# Mutating a minibinder against a DUF2769 domain-containing protein

The target was a DUF2769 domain-containing protein from Methanomassiliicoccales: MVMAEIDMERFESEIRRLNALPPEEHEAWVRSMTELCRCPDCATYTECNLRNRELLFCYLGRSEGCEMPSRTCDCPVCLVTDELGLKFSFYCRMGPEKLLRE

The starting design was a 77-residue helical minibinder: QSERKLIRRSRRVMAFYYEVIHEIESPRELESMLNYVDHLLNKTRNMREPEIRRLRRELRRLRRRILRRLEEVRRQQ

Predicted structure:
Amino acid sequence: MVMAEIDMERFESEIRRLNALPPEEHEAWVRSMTELCRCPDCATYTECNLRNRELLFCYLGRSEGCEMPSRTCDCPVCLVTDELGLKFSFYCRMGPEKLLRE
Amino acid sequence: QSERKLIRRSRRVMAFYYEVIHEIESPRELESMLNYVDHLLNKTRNMREPEIRRLRRELRRLRRRILRRLEEVRRQQ
């Protein structure tokens, strides 16, 4: 039942929790997610993204200043997807999950 | 105002999906794309504006394209 959105409630609850965190705790969470983020290993990720230290597009938002190739997306196999209950993809080009859900 | 932002975002994503779909060989990636199209169809289901009706027709067309690609990919596995 891959079509069923098993993590829809998880994303909403996690966003509420994250929005309520003190800034220091929020920053610590971001750092921990950055360690899980596989974008630097993705075929779509470029030297421009690395120089600009862009990561965690699914949460922080799309790249604003880098041209990125139109290639496949590794988000479905990224551990952050499980952590946040993400259900979409191509966040580096399209924007973060929260925006796409609005 | 929020409808305009929704329409613009939806059209940008649809254009991008059409651009990349021939490259996609992962069923999970196609399912994620389908999830977004279905999300947009659900979000717009009670909106009656002519521009929204046009968007929904385009979304249904894209949905069929994604499903065709998904079937192609599954046959190769």

The binder's first two helices lay against target residues Pro76, Phe88, Phe90, Met94, Leu99 and Leu100, a hydrophobic surface accompanied by charged Arg62, Arg71, Arg93 and Glu102. All structures and binding changes were computed, not measured in the lab.

Each trial mutated the best design so far, called the reference. Mutations, written in full, are always the binder's; three-letter names denote target residues unless marked otherwise.

1. Tyrosine 36, which rested against Phe88 and Leu100, was changed to glutamate. On the prediction, I'd call this a heavy loss for binding. No reliable pose emerged, but a charge was probably a poor substitute for a ring beside two hydrophobic side chains.

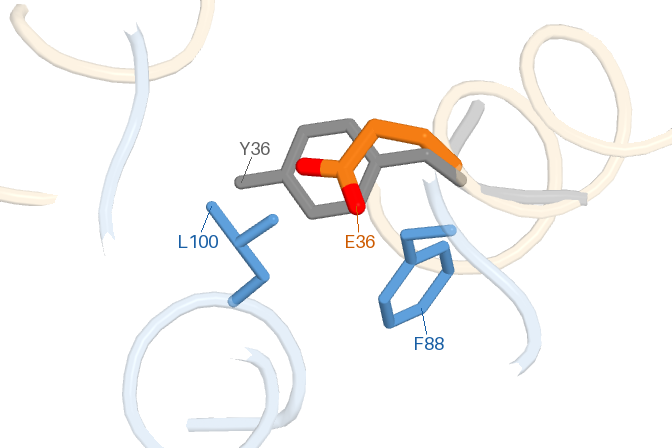
Tyrosine 36 to glutamate, with the old side chain gray, the new one orange, and target Phe88 and Leu100 blue. In every panel, a dashed line is a polar contact in that particular model; the description keeps to bonds found in a majority of the models.

2. This trial changed glutamate 19 to threonine, valine 20 to threonine, leucine 34 to tryptophan and tyrosine 36 to methionine. The first two had touched Ser70, the valine also Phe90, and the tyrosine Phe88 and Leu100; the leucine had no steady partner. Computationally, the variant bound far less favorably than the reference. It could not be placed confidently, leaving the cause unresolved.

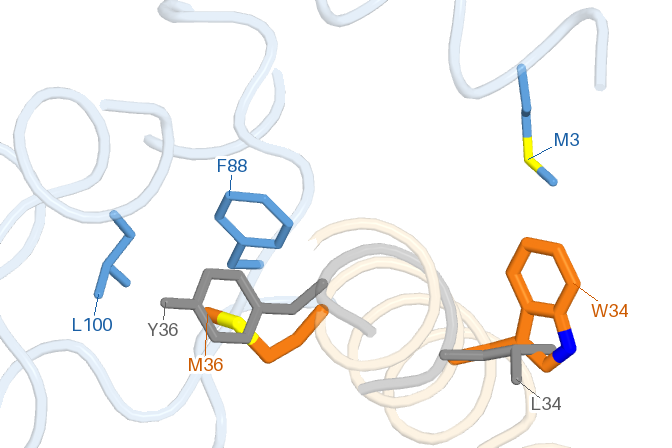
Tyrosine 36 to methionine and leucine 34 to tryptophan, with target Met3, Phe88 and Leu100.

3. The mutations were phenylalanine 16 to valine, valine 20 to glutamine, glutamate 29 to isoleucine and serine 32 to histidine. The first three had shared Phe90, while the serine met Phe88. The complex was predicted to be less stable. Despite new hydrogen bonds from the glutamine and histidine to the target backbone, position 16 lost Ser70 and Met94, and that packing may have mattered more.

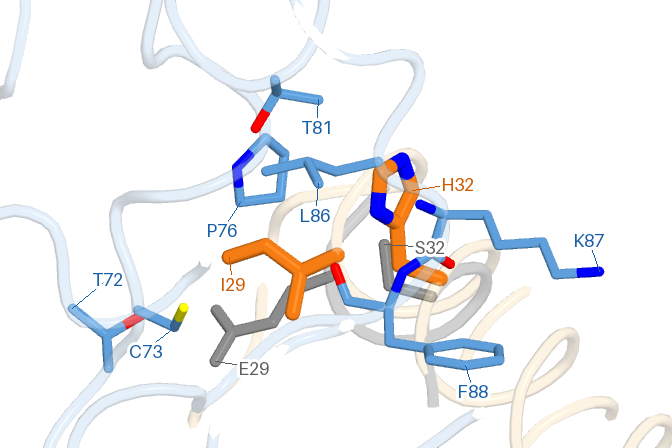
Glutamate 29 to isoleucine and serine 32 to histidine, with target Cys73, Pro76, Lys87 and Phe88.

4. Glutamate 29 to valine replaced a residue that touched Thr72, Cys73 and Phe90 and hydrogen-bonded to the Cys73 backbone. Checked in silico, it looked like an upgrade, and it became the reference. Valine nestled against Cys73, Pro76 and Phe90. This nonpolar patch apparently suited a small hydrophobic side chain enough to outweigh the lost hydrogen bond.

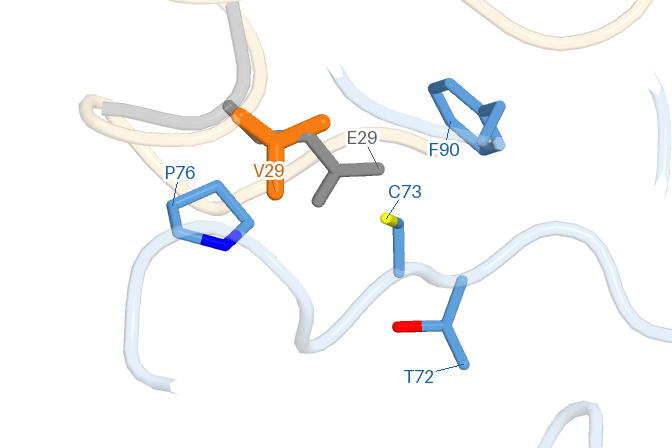
Glutamate 29 to valine, with target Thr72, Cys73, Pro76 and Phe90.

5. Leucine 6 to phenylalanine came with arginine 12 to glutamate, arginine 28 to alanine and arginine 53 to leucine. Position 6 had grazed Edge residue Glu102, 12 sat near like-charged Arg62, 28 lay on Pro76 and Val77, and 53 had no steady contact. I'd call the set a predicted winner, and all four were carried forward. Glutamate formed a salt bridge with Arg62, while alanine kept Pro76. Turning repulsion into attraction plausibly helped, although no mutation was isolated.

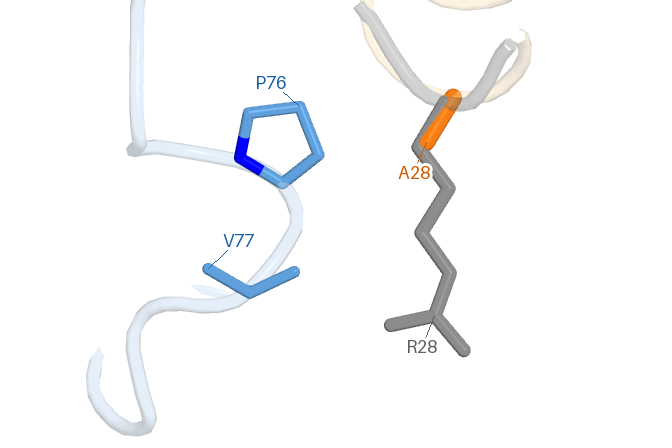
Arginine 28 to alanine, with target Pro76 and Val77.

6. Serine 32, which touched Phe88 and hydrogen-bonded to Ser89, was changed to threonine. Computed binding was comparable to that of the reference, which stayed. Threonine kept both interactions and added Lys87, suggesting that either small hydroxyl side chain served.

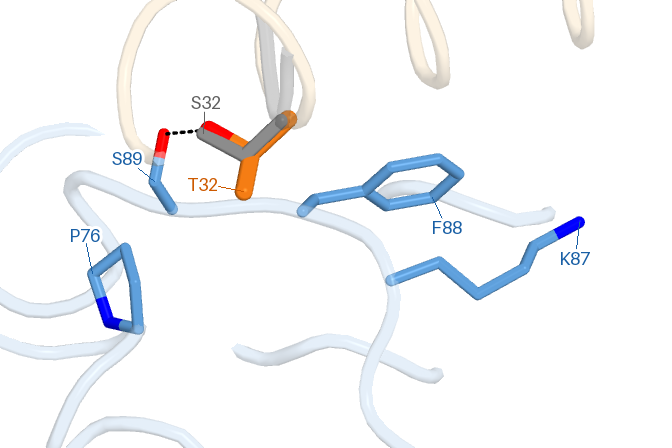
Serine 32 to threonine, with target Lys87, Phe88 and Ser89.

7. This trial combined valine 13 to leucine, alanine 28 to leucine, serine 32 to proline and tyrosine 36 to alanine. Their respective partners had been Met94; Pro76; Phe88 and Ser89; and Phe88 and Leu100. The modelled complex was less stable. The Ser89 hydrogen bond and Leu100 contact vanished, and binder Val29 left Cys73 and Pro76. Proline may also have distorted the second helix.

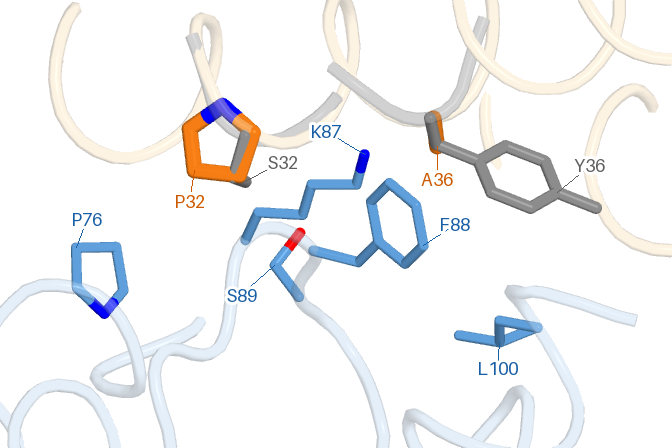
Serine 32 to proline and tyrosine 36 to alanine, with target Phe88, Ser89 and Leu100.

8. Arginine 9, which leaned on Leu99, was changed to aspartate. In silico, this looked like a downgrade. Aspartate made no lasting contact, probably because it lacked the long carbon stem that lets arginine pack against a leucine.

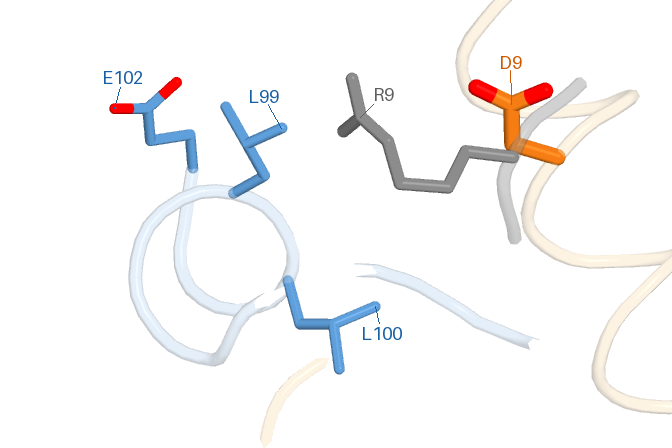
Arginine 9 to aspartate, with target Leu99, Leu100 and Glu102.

9. The mutations were phenylalanine 6 to tryptophan, glutamate 23 to aspartate, valine 29 to glutamate and methionine 33 to isoleucine. Position 6 had brushed Glu102, 23 formed a salt bridge with Arg71, and 29 and 33 shared Phe90. I'd call this a loser for predicted binding. Three positions kept their partners, but 29 traded Pro76 and Phe90 for Thr72 and a Cys73 backbone hydrogen bond, making it the likeliest cause.

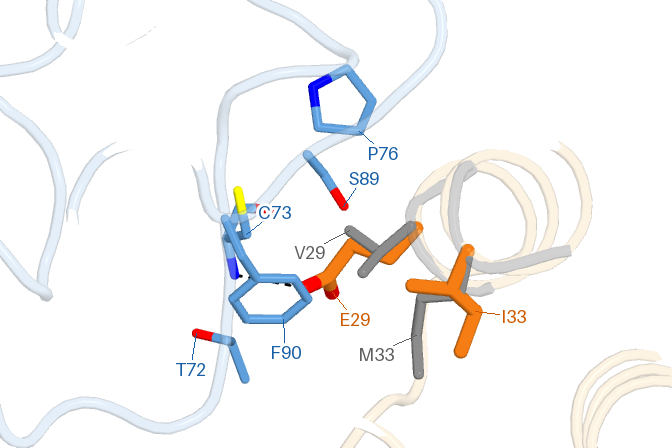
Valine 29 to glutamate and methionine 33 to isoleucine, with target Cys73, Pro76 and Phe90.

10. Glutamate 23, the salt-bridge partner of Arg71, was changed to alanine. Computationally, the variant bound about as well as the reference and was not adopted. Alanine still touched Arg71, and binder His22 gained a hydrogen bond to it, perhaps compensating for the missing bridge.

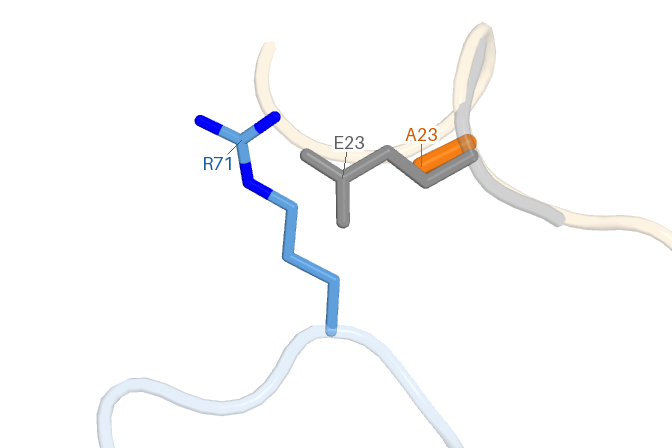
Glutamate 23 to alanine, with target Arg71.

11. Tyrosine 36 to tryptophan enlarged the ring lying against Phe88 and Leu100. The complex was expected to be about as stable as before, so tyrosine stayed. Tryptophan covered Phe88 and hydrogen-bonded to the Leu100 backbone, suggesting that another large aromatic could fill the role.

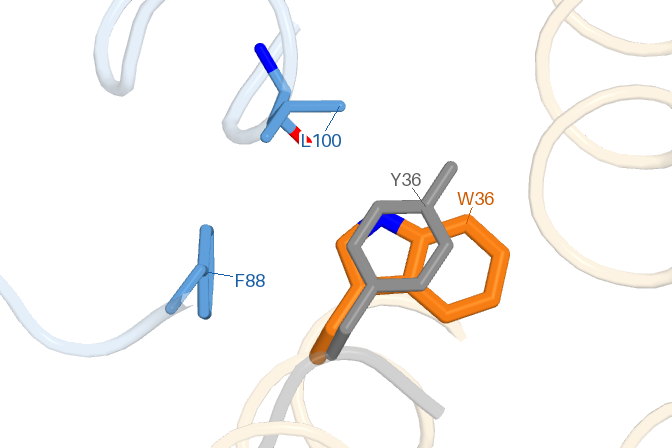
Tyrosine 36 to tryptophan, with target Phe88 and Leu100.

12. This trial changed arginine 9 to glutamine, glutamate 12 to glycine, glutamate 23 to phenylalanine and tyrosine 36 to phenylalanine. The first three had engaged Leu99, Arg62 and Arg71 respectively, and the tyrosine Phe88 and Leu100. The computational check indicated a downgrade. Position 36 kept its packing, but both salt bridges and the Leu99 contact disappeared, which pointed toward the first helix.

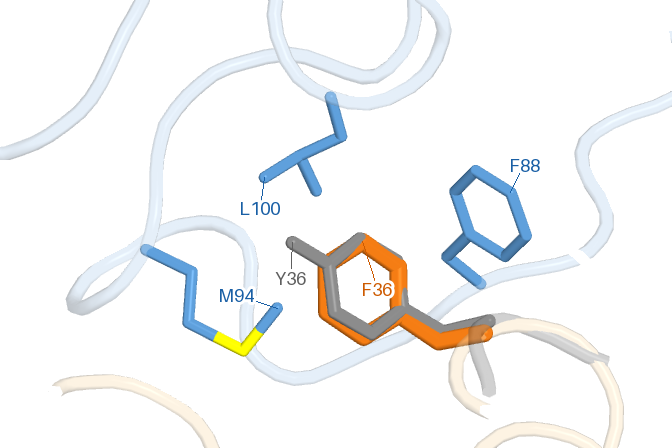
Tyrosine 36 to phenylalanine, with target Phe88, Met94 and Leu100.

13. Glutamate 12 to glutamine and glutamate 23 to proline accompanied alanine 28 to leucine and serine 32 to aspartate. The glutamates had paired with Arg62 and Arg71, the alanine met Pro76, and the serine Phe88 and Ser89. I'd call the combination a predicted loss. Positions 28 and 32 held their partners, so the broken salt bridges or a proline within the helix seemed likelier causes.

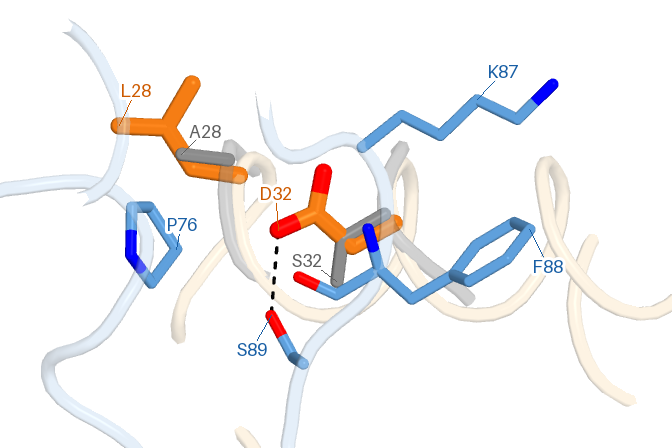
Serine 32 to aspartate and alanine 28 to leucine, with target Pro76, Phe88 and Ser89.

14. The mutations were glutamate 12 to arginine, alanine 28 to arginine, histidine 39 to tyrosine and threonine 44 to isoleucine. Position 12 had paired with Arg62, 28 touched Pro76, 39 met Phe88 and Arg101, and 44 had no regular partner. Computed binding compared unfavorably with the reference. Tyrosine preserved the histidine's contacts and added Met8, but position 12 again put positive charge beside Arg62, a plausible penalty.

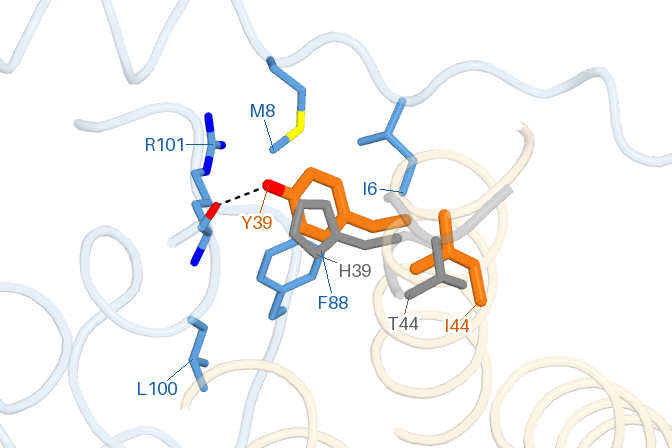
Histidine 39 to tyrosine and threonine 44 to isoleucine, with target Met8, Phe88 and Arg101.

15. Tyrosine 17, which only skimmed Phe90, was changed to phenylalanine. The complex was predicted to lose stability. The ring now met Met94, and binder Glu23 stopped packing against Arg71, but these contacts did not clearly explain why the hydroxyl mattered.

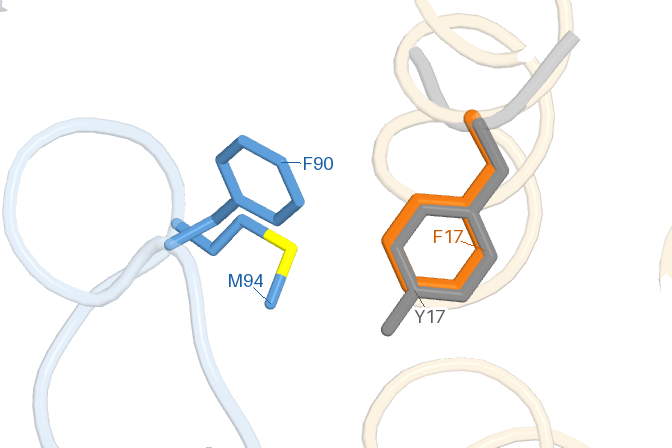
Tyrosine 17 to phenylalanine, with target Phe90 and Met94.

16. This trial combined phenylalanine 16 to glutamate, histidine 22 to aspartate, alanine 28 to phenylalanine and valine 29 to isoleucine. Position 16 had covered Phe90, Arg93 and Met94, 28 and 29 shared Pro76, and 22 lacked a steady contact. In silico, it looked like a step down. Isoleucine kept the valine's partners, while glutamate gained a salt bridge with Arg93 but lost Phe90. The charge pair may not have repaid the lost aromatic packing.

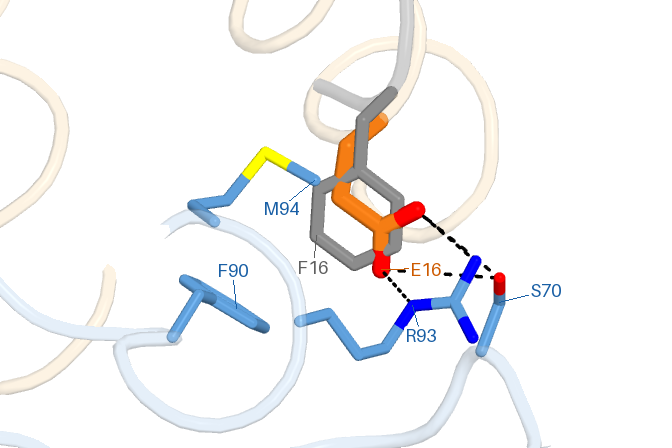
Phenylalanine 16 to glutamate, with target Ser70, Phe90, Arg93 and Met94.

17. Serine 32, the partner of Phe88 and Ser89, was changed to tryptophan. I'd call this a loser for modelled binding. The ring reached Cys75, Pro76, Thr81, Leu86, Lys87 and Phe88, yet the Ser89 hydrogen bond disappeared, as did binder His39's bond to the Arg101 backbone. Its bulk probably disturbed the surrounding fit despite the wider contact.

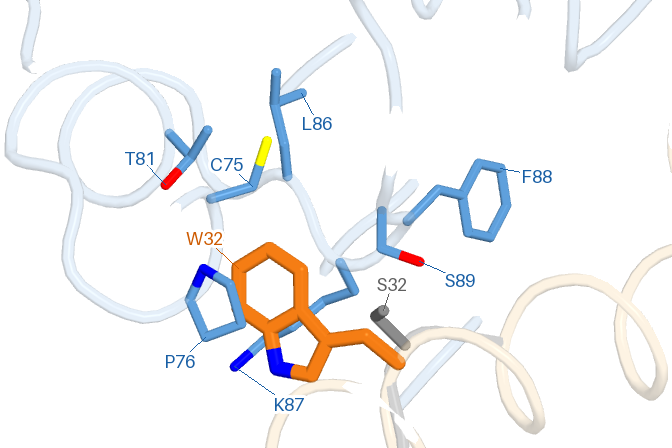
Serine 32 to tryptophan, with target Pro76, Leu86, Phe88 and Ser89.

18. Alanine 28, which sat against Pro76, was changed to glycine. Computationally, binding was comparable, and the reference was retained. Glycine scarcely reached Pro76, so the alanine's methyl group apparently contributed little.

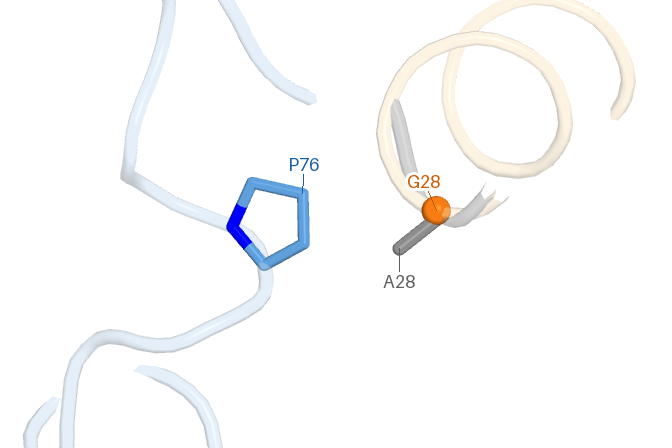
Alanine 28 to glycine, with target Pro76.

19. Valine 29, lodged against Cys73, Pro76 and Phe90, was changed to glutamate. The predicted complex was far less stable. Glutamate hydrogen-bonded to the Cys73 backbone but lost Phe90, while binder Glu23 and Ala28 lost their packing on Arg71 and Pro76. The cost of placing a charge in this nonpolar patch was the likely reason.

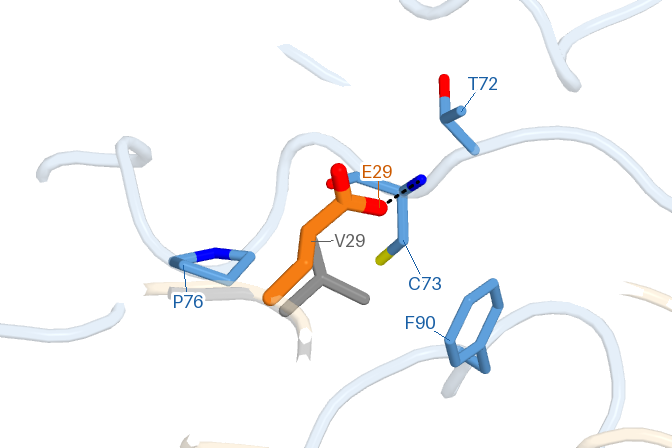
Valine 29 to glutamate, with target Thr72, Cys73, Pro76 and Phe90.

The best design was the reference established in trial 5: QSERKFIRRSREVMAFYYEVIHEIESPAVLESMLNYVDHLLNKTRNMREPEILRLRRELRRLRRRILRRLEEVRRQQ

It carried leucine 6 to phenylalanine, arginine 12 to glutamate, arginine 28 to alanine, glutamate 29 to valine and arginine 53 to leucine. Its interface was modelled confidently, and it was predicted to bind far better than the start.

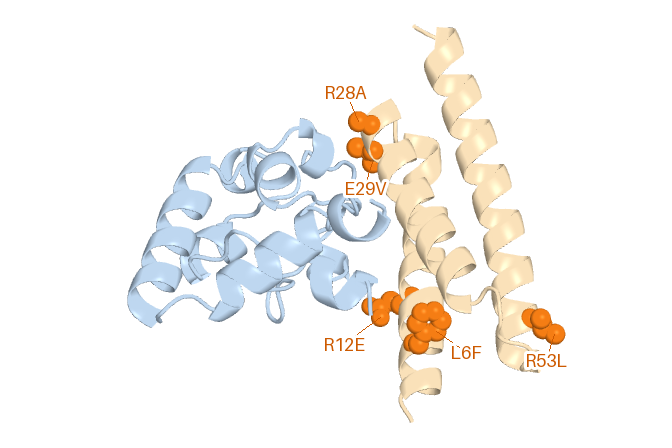
The final complex, with the target pale blue, the binder pale orange and the mutated side chains as orange spheres.

For this target, the predictions favored hydrophobic packing around Phe88 and Phe90. Single mutations supported binder valine at 29, tyrosine or tryptophan at 36, serine or threonine at 32, tyrosine at 17 and the long arginine at 9. Combined mutations suggested, less firmly, phenylalanine at 16 against Phe90 and Met94, and glutamate at 12 opposite Arg62. Binder positions 23 and 28 tolerated smaller side chains. The predictions argued against acidic residues at 9, 29 and 36, a bulky ring at 32 and, more tentatively, positive charge at 12 or proline within the contacting helices.